# Reading a minibinder's interface with a LysR substrate-binding domain

The starting design is a 93-residue minibinder modelled against a LysR substrate-binding domain-containing protein from Pseudomonadota.

Target sequence: MHASFTDRFVDPVEEGIDVAVRIGSVEFLSAVLAHRAIGRERVIFCAAPRHLQQRPAIREVADLERHDCVTYGRADGSVSPWVMARPNGQIERRTMNGRIVVGSGEAQVQAVKAGYGIAQLATWMIRDALRSGELVDVPPACATAGLPVNLIWARYRERLPKVGATLEFLDHALRAVCAER

Starting binder sequence: MNNSDLGEILLKDTDVVEDGIPYDRMTILVTGQYRDAIAAALLINLLKLLGLDRGADVIVRPGKLTVSKGGIRIVLRIEEEVVRIDVYFRKPN

Modelled complex:
Amino acid sequence: MHASFTDRFVDPVEEGIDVAVRIGSVEFLSAVLAHRAIGRERVIFCAAPRHLQQRPAIREVADLERHDCVTYGRADGSVSPWVMARPNGQIERRTMNGRIVVGSGEAQVQAVKAGYGIAQLATWMIRDALRSGELVDVPPACATAGLPVNLIWARYRERLPKVGATLEFLDHALRAVCAER
Amino acid sequence: MNNSDLGEILLKDTDVVEDGIPYDRMTILVTGQYRDAIAAALLINLLKLLGLDRGADVIVRPGKLTVSKGGIRIVLRIEEEVVRIDVYFRKPN
């Protein structure tokens, strides 16, 4: 028997969860769930300048195929596809050549800084590296708006003091990881 | 679909008893690509909020961090594809 659990969000009501944070669409939320947007994750393609030396120029998304890709992989062996905007505005998910596959975004940042290739990373993870020039975006026109970040809770629980306190804690604590609201 | 790459933070309160001592326990589960950085940000904010950023006992083990002071204990565990943070508040006897 085969079943995939990688595409399923947890149902907060069924699991007795007080508050959830979800990075992704809230289009299919049950009517009994409330949500509040706290920001958006913005993603870019980035590389260290030394990786780009003596390699093909990156002027468009197709050029990324000629570079080594540092990808995020899960324990089940799957590799996270990259999200790309087409010229016509459509969003494409593309599985890159995962010559280097790592198990966290933090490991991706370290590998990219060391010059091992290109990664797609959230800007909040690399803000200081972008400001310092340790990493550069390649090319900027390929960036996407990223995914919305929402707090989610059951409507009938929202007057509970613990739910309110948790929502305010998360709103405050997660502002640093959101690129914009 | 992007759902397979999505991160979640799940928070749940439970009542627990350890060695005869009752606690309120808040469990935070962090998943996804950036789970370590998100969990670190949550931990830093918890330490400040609860007054454990100064004068706390700290125990470090491979994949486990415990910070305690008074009746409050925070345990961070790095598990396969999840970072778990448990916050224990000792109940009055």
């Amino acid at each position: 028997m085969h079943a995939s659990f990688t595409d399923r969000f947890v149902d907060p009501v069924e699991e007795g969860i007080d508050v959830a944070v979800r990075i992704g669409s809230v289009e299919f939320l049950s009517a009994v769930l409330a949500h509040r947007a706290i920001g958006r994750e913005r993603v870019i393609f980035c590389a260290a300048p030394r990786h780009l030396q003596q390699r093909p120029a990156i002027r468009e998304v197709a050029d990324l195929e000629r570079h080594d890709c540092v990808t995020y992989g899960r324990a089940d062996g799957s590799v996270s596809p990259w999200v790309m905007a087409r010229p016509n505005g459509q969003i494409e998910r593309r599985t890159m050549n995962g010559r280097i596959v790592v198990g966290s975004g933090e490991a991706q940042v370290q590998a990219v800084k060391a010059g091992y290739g290109i990664a797609q990373l959230a800007t909040w993870m690399i803000r200081d590296a972008l400001r310092s020039g340790e990493l550069v975006d390649v090319p900027p026109a390929c960036a996407t708006a990223g995914l919305p970040v929402n707090l989610i809770w059951a409507r009938y629980r929202e007057r509970l003091p613990k739910v309110g306190a948790t929502l305010e804690f998360l709103d405050h604590a997660l502002r640093a990881v959101c690129a914009e609201r | 679909m992007n759902n397979s790459d999505l991160g979640e933070i799940l928070l749940k309160d439970t009542d627990v008893v350890e060695d005869g001592i009752p606690y309120d326990r808040m469990t935070i589960l962090v998943t996804g690509q950036y789970r370590d950085a998100i969990a670190a940000a949550l931990l830093i904010n918890l330490l400040k909020l609860l007054g454990l950023d100064r004068g706390a006992d700290v125990i470090v083990r491979p994949g486990k961090l415990t910070v305690s002071k008074g009746g409050i204990r925070i345990v961070l565990r790095i598990e396969e594809e999840v970072v778990r943070i448990d916050v224990y508040f000792r109940k009055p006897n």

The binder's first strand pairs with the backbone of target Asp18, Val19 and Val21. A loop carrying binder Gln33 and Tyr34 settles around target Gly105, and the helix that follows runs from target Trp124 to Phe169.

Every structure and binding outcome here comes from computation, not experiment. Each variant is compared with its parent, the best design so far.

## Lysine 12 to arginine, asparagine 45 to aspartate

Q: What happens when both residues become close chemical relatives?

A: Predicted affinity is far lower. Binder Lys12 hydrogen-bonds to target Glu15's backbone and rests on Gly16 and Ile17, whereas arginine only grazes them. Binder Asp45 still meets target Phe169 and Ala173, but brings charge to a nonpolar surface. Either mutation could be responsible.

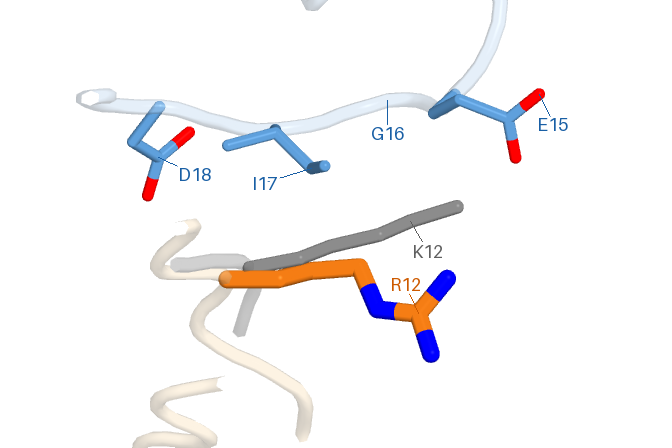
Lysine 12 to arginine near target Glu15, Gly16 and Ile17, with the old side chain gray, the new orange and target residues blue. Here and below, any dashes link polar atoms that lie close in one sampled model; the description keeps to bonds found in a majority of the models.

## Leucine 42 to tyrosine

Q: How does a phenol ring fare on the helix?

A: It is predicted to destabilize the complex greatly. Leucine lies against target Phe169 and Leu174, while the variant has no reliable modelled placement. This greasy patch may be a poor home for a hydroxyl.

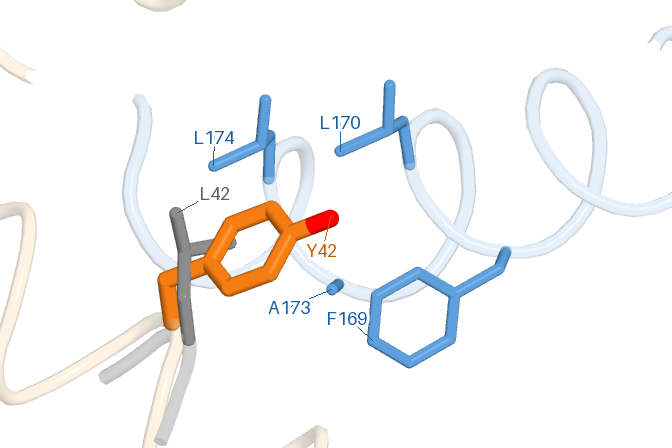
Leucine 42 to tyrosine beside target Phe169 and Leu174.

## Aspartate 5 to threonine

Q: What follows from removing this loop's negative charge?

A: Predicted affinity hardly changes. Aspartate forms salt bridges with target Arg74 and Arg93 and a hydrogen bond with Ser80; threonine merely brushes target Asp7, Ile23 and Leu147. The bridges may contribute little, perhaps because water competes for the charges. The parent stays.

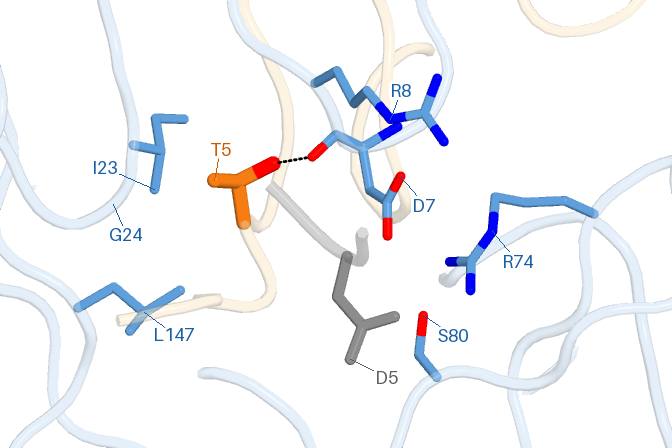
Aspartate 5 to threonine with target Ile23, Arg74 and Ser80.

## Leucine 42 to lysine

Q: What does a flexible, positive side chain do here?

A: Predicted affinity is much lower. No dependable bound arrangement emerges, but burying a charge where leucine meets target Phe169 and Leu174 would plausibly be costly.

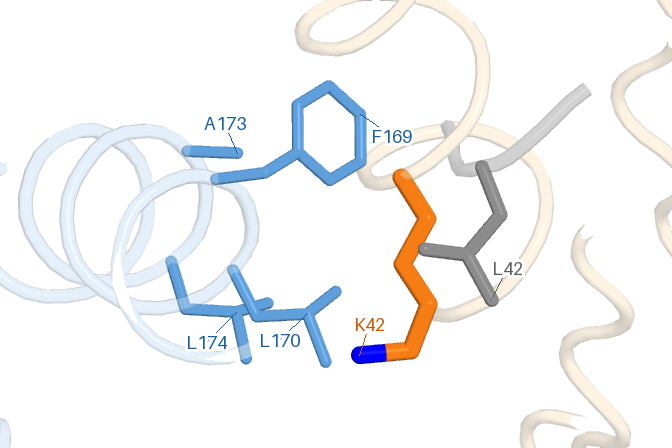
Leucine 42 to lysine beside target Phe169 and Leu174.

## Aspartate 13 to glutamate

Q: Does lengthening this acidic side chain matter?

A: The mutation is predicted to stabilize the complex, and this variant becomes the parent. The backbone hydrogen bond to target Asp18 persists, as does the closeness of their negative charges. The salt bridge to target Lys162 disappears, while binder Ser4 gains contact with target Arg8. These changes do not readily explain the gain.

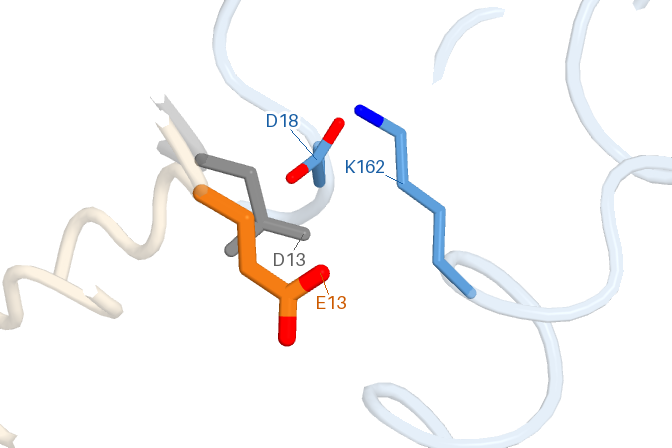
Aspartate 13 to glutamate near target Asp18 and Lys162.

## Serine 4 to glutamine, lysine 12 to asparagine

Q: How do two neutral amides affect the design?

A: Predicted affinity is lower. Binder position 4 trades contact with target Arg8 for a backbone hydrogen bond to Arg74. Binder Asn12 touches target Met1, giving up lysine's hold on the Glu15 loop. That loss may matter, though the mutations are not tested separately.

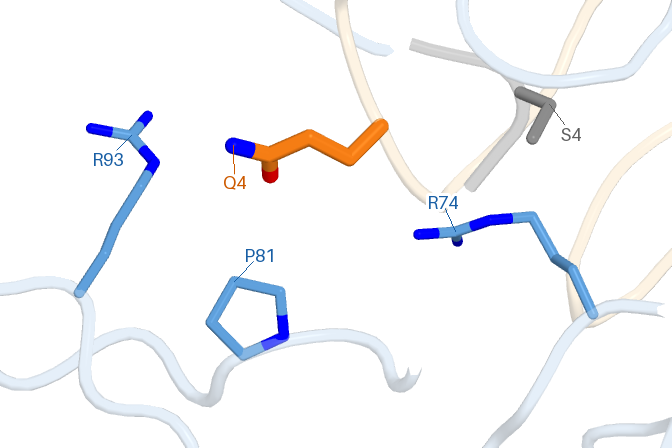
Serine 4 to glutamine near target Arg74 and Arg93, with the old binder overlaid on the new pose.

## Leucine 11 to valine

Q: What comes of a shorter hydrophobe in the pairing strand?

A: Predicted affinity is higher, so valine is carried forward. Like leucine, it pairs with the backbone of target Asp18 and Val19 and touches Thr166. Binder Ser4 loses contact with target Arg8. The contacts offer no clear cause, but valine's β-branched shape generally favors strands and may steady this one.

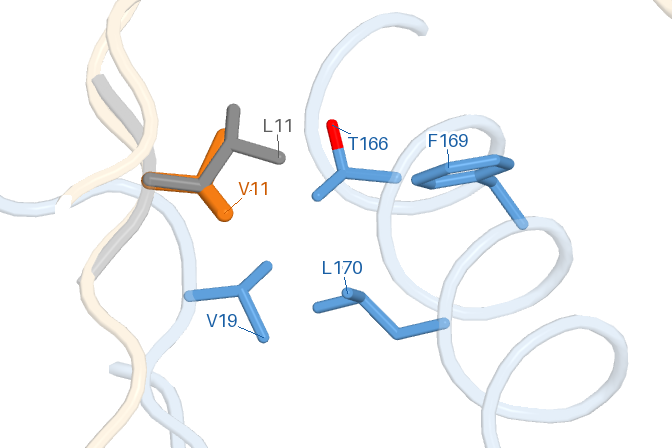
Leucine 11 to valine beside target Val19 and Thr166.

## Glutamine 33 to aspartate, tyrosine 34 to leucine

Q: What if this loop carries an acid and an aliphatic side chain?

A: The pair is predicted to destabilize the complex severely. Binder Gln33 hydrogen-bonds to target Gly105 and Gln108, while binder Tyr34 nestles against target Trp124 and Met125 and bonds to Ala122's backbone. In the variant the binder shifts: its Asp33 forms a salt bridge with target Arg93, and its Leu34 meets target Val43 and Val83. These contacts apparently cannot replace the original network.

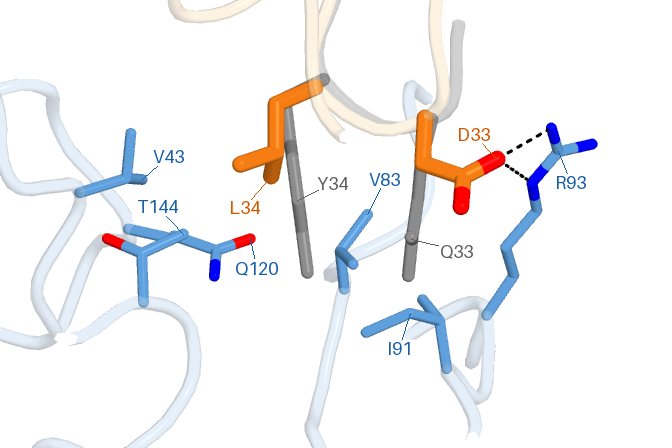
Glutamine 33 to aspartate and tyrosine 34 to leucine near target Val43, Val83 and Arg93, with the old binder overlaid on the new pose.

## Valine 82 to lysine

Q: What does a longer, charged residue bring to this strand?

A: Predicted affinity stays about level, and the parent is retained. Valine has no lasting target contact, whereas lysine reaches target Phe5, seemingly to little net effect.

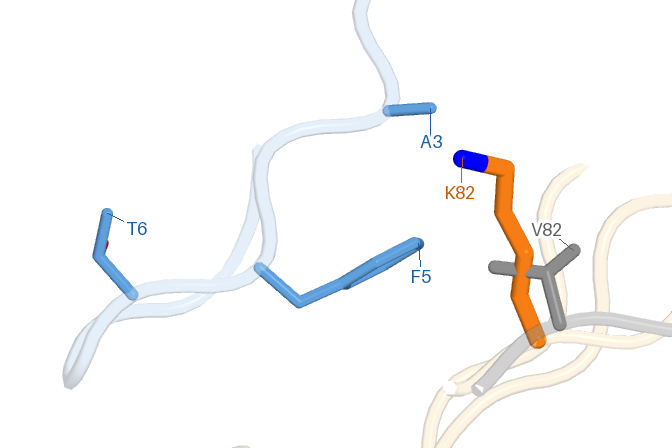
Valine 82 to lysine near target Ala3 and Phe5.

## Isoleucine 28 to methionine, alanine 37 to arginine

Q: How does extending both side chains play out?

A: Predicted stability is essentially unchanged, so neither is kept. Binder Met28 rests on target Phe169, which isoleucine only skims. Binder Arg37 forms a salt bridge with target Glu106, where alanine offers a backbone hydrogen bond. The binder also shifts, parting its Leu6 from target Ile23, so gains and losses may cancel.

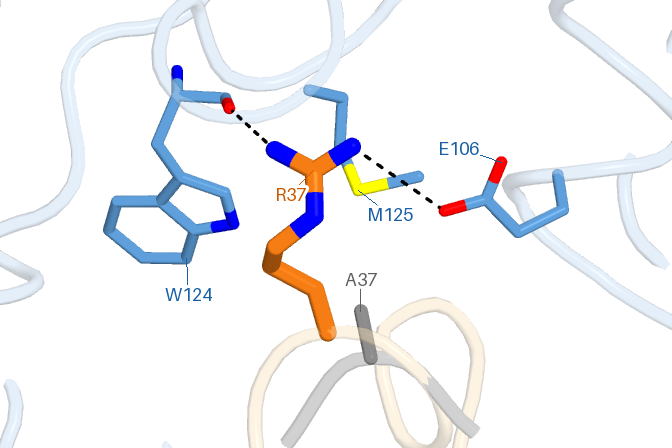
Alanine 37 to arginine with target Glu106, Trp124 and Met125.

## Glutamine 33 to proline

Q: What is the effect of stiffening this loop?

A: Predicted affinity is sharply lower. Proline keeps contact with target Tyr72 but loses the hydrogen bonds to Gly105 and Gln108, and binder Tyr34 leaves target Trp124. Proline has no polar side chain and restricts the backbone, which probably disturbs its neighbors too.

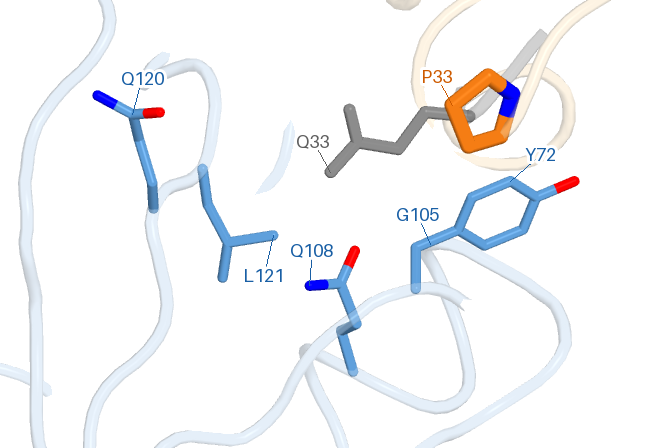
Glutamine 33 to proline near target Tyr72, Gly105 and Gln108.

## Leucine 10 to phenylalanine

Q: How does the pairing strand respond to an aromatic ring?

A: Predicted affinity is about the same, and leucine stays. Both residues cover target Ile17 and Ala20, with the ring exchanging target Val10 for Phe9. This looks like an even hydrophobic trade.

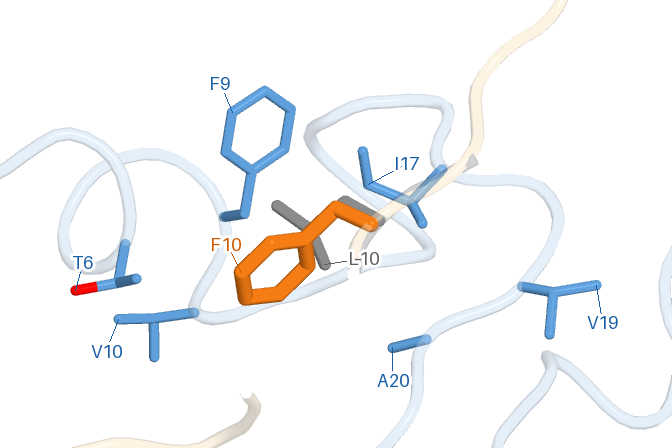
Leucine 10 to phenylalanine among target Phe9, Val10, Ile17 and Ala20.

## Methionine 1 to glycine

Q: Does removing the first side chain make a difference?

A: Predicted stability holds steady, leaving the parent in place. Neither residue touches the target consistently in this comparison, which likely explains the indifference.

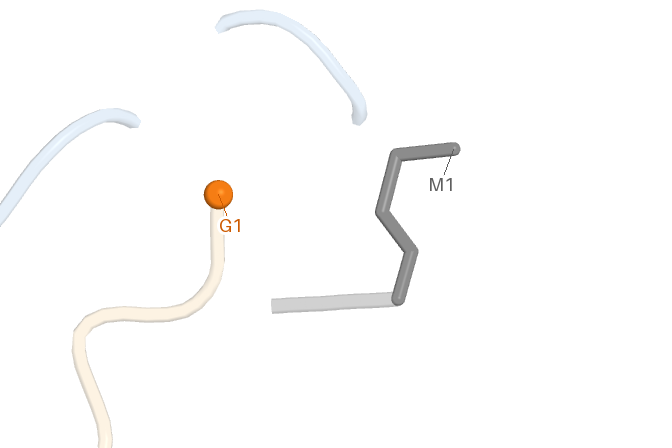
Methionine 1 to glycine, with the old binder overlaid on the new pose and no target residue close enough to draw.

## Glutamate 13 to tryptophan, glutamate 79 to tyrosine

Q: What happens when two acids become aromatics?

A: Together they are predicted to stabilize the complex, and both enter the parent. Binder Trp13 keeps the backbone bond to target Asp18 and the contact glutamate now makes with Lys162, adding packing against Asp18 and a hydrogen bond to Thr166. The binder shifts, and its Glu8 gains backbone pairing with target Val21. Binder position 79 makes no lasting contact before or after, but its contribution cannot be separated from tryptophan's.

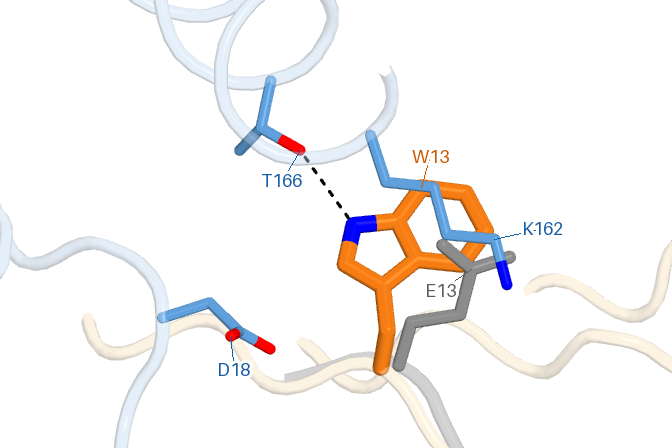
Glutamate 13 to tryptophan with target Asp18, Lys162 and Thr166.

## Leucine 42 to phenylalanine

Q: How does a plain aromatic ring fare on the helix?

A: Predicted affinity is roughly unchanged, so leucine remains. In this parent leucine touches target Phe169; phenylalanine also reaches Leu170, Ala173 and Leu174, while binder Glu8 loses its bonds to target Val21 and Ile23. Tolerance of this ring suggests that tyrosine's difficulty lies in its hydroxyl more than its bulk.

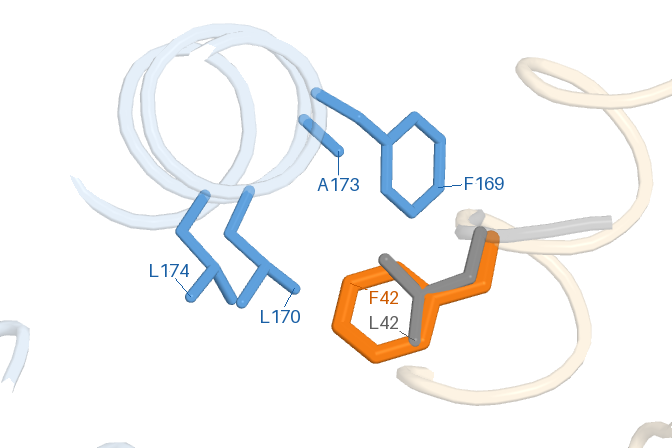
Leucine 42 to phenylalanine beside target Phe169, Leu170, Ala173 and Leu174.

## What this target wants

The best design carries leucine 11 to valine, aspartate 13 to tryptophan and glutamate 79 to tyrosine. Its predicted affinity is far higher than the starting design's, and its interface is modelled with confidence.

Final binder sequence: MNNSDLGEILVKWTDVVEDGIPYDRMTILVTGQYRDAIAAALLINLLKLLGLDRGADVIVRPGKLTVSKGGIRIVLRIYEEVVRIDVYFRKPN

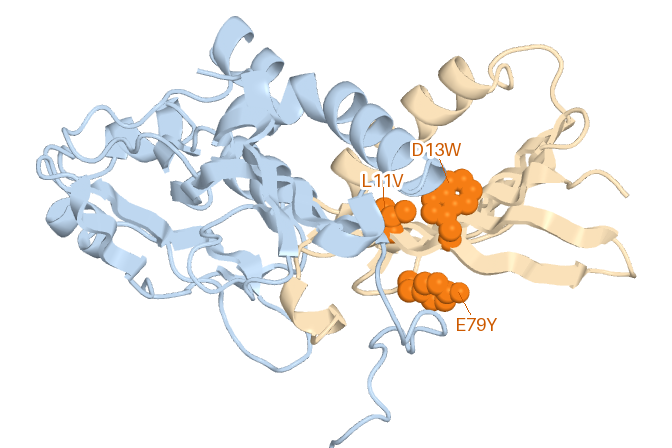
The final complex, with the target pale blue, the binder pale orange and side chains that differ from the start as orange spheres.

The predictions favor a binder strand paired along target Asp18 to Val21, with hydrophobic residues at binder positions 9 to 11. Leucine or phenylalanine serves at 10, and valine is preferred over leucine at 11. Tryptophan at 13, tested alongside tyrosine at 79, suits the surface formed by target Asp18, Lys162 and Thr166. Keeping binder Lys12 seems prudent, although it is only ever replaced together with another residue.

They also favor binder Gln33 for hydrogen bonding to target Gly105 and Gln108, with the aromatic binder Tyr34 against target Trp124 and Met125. Avoid proline at 33, or the aspartate and leucine pair in this loop. Facing target Phe169, binder position 42 calls for a nonpolar side chain such as leucine or phenylalanine, without a hydroxyl or positive charge. Salt bridges alone are a poor guide: neither losing them at binder position 5 nor adding one at 37 comes with a clear change in predicted affinity.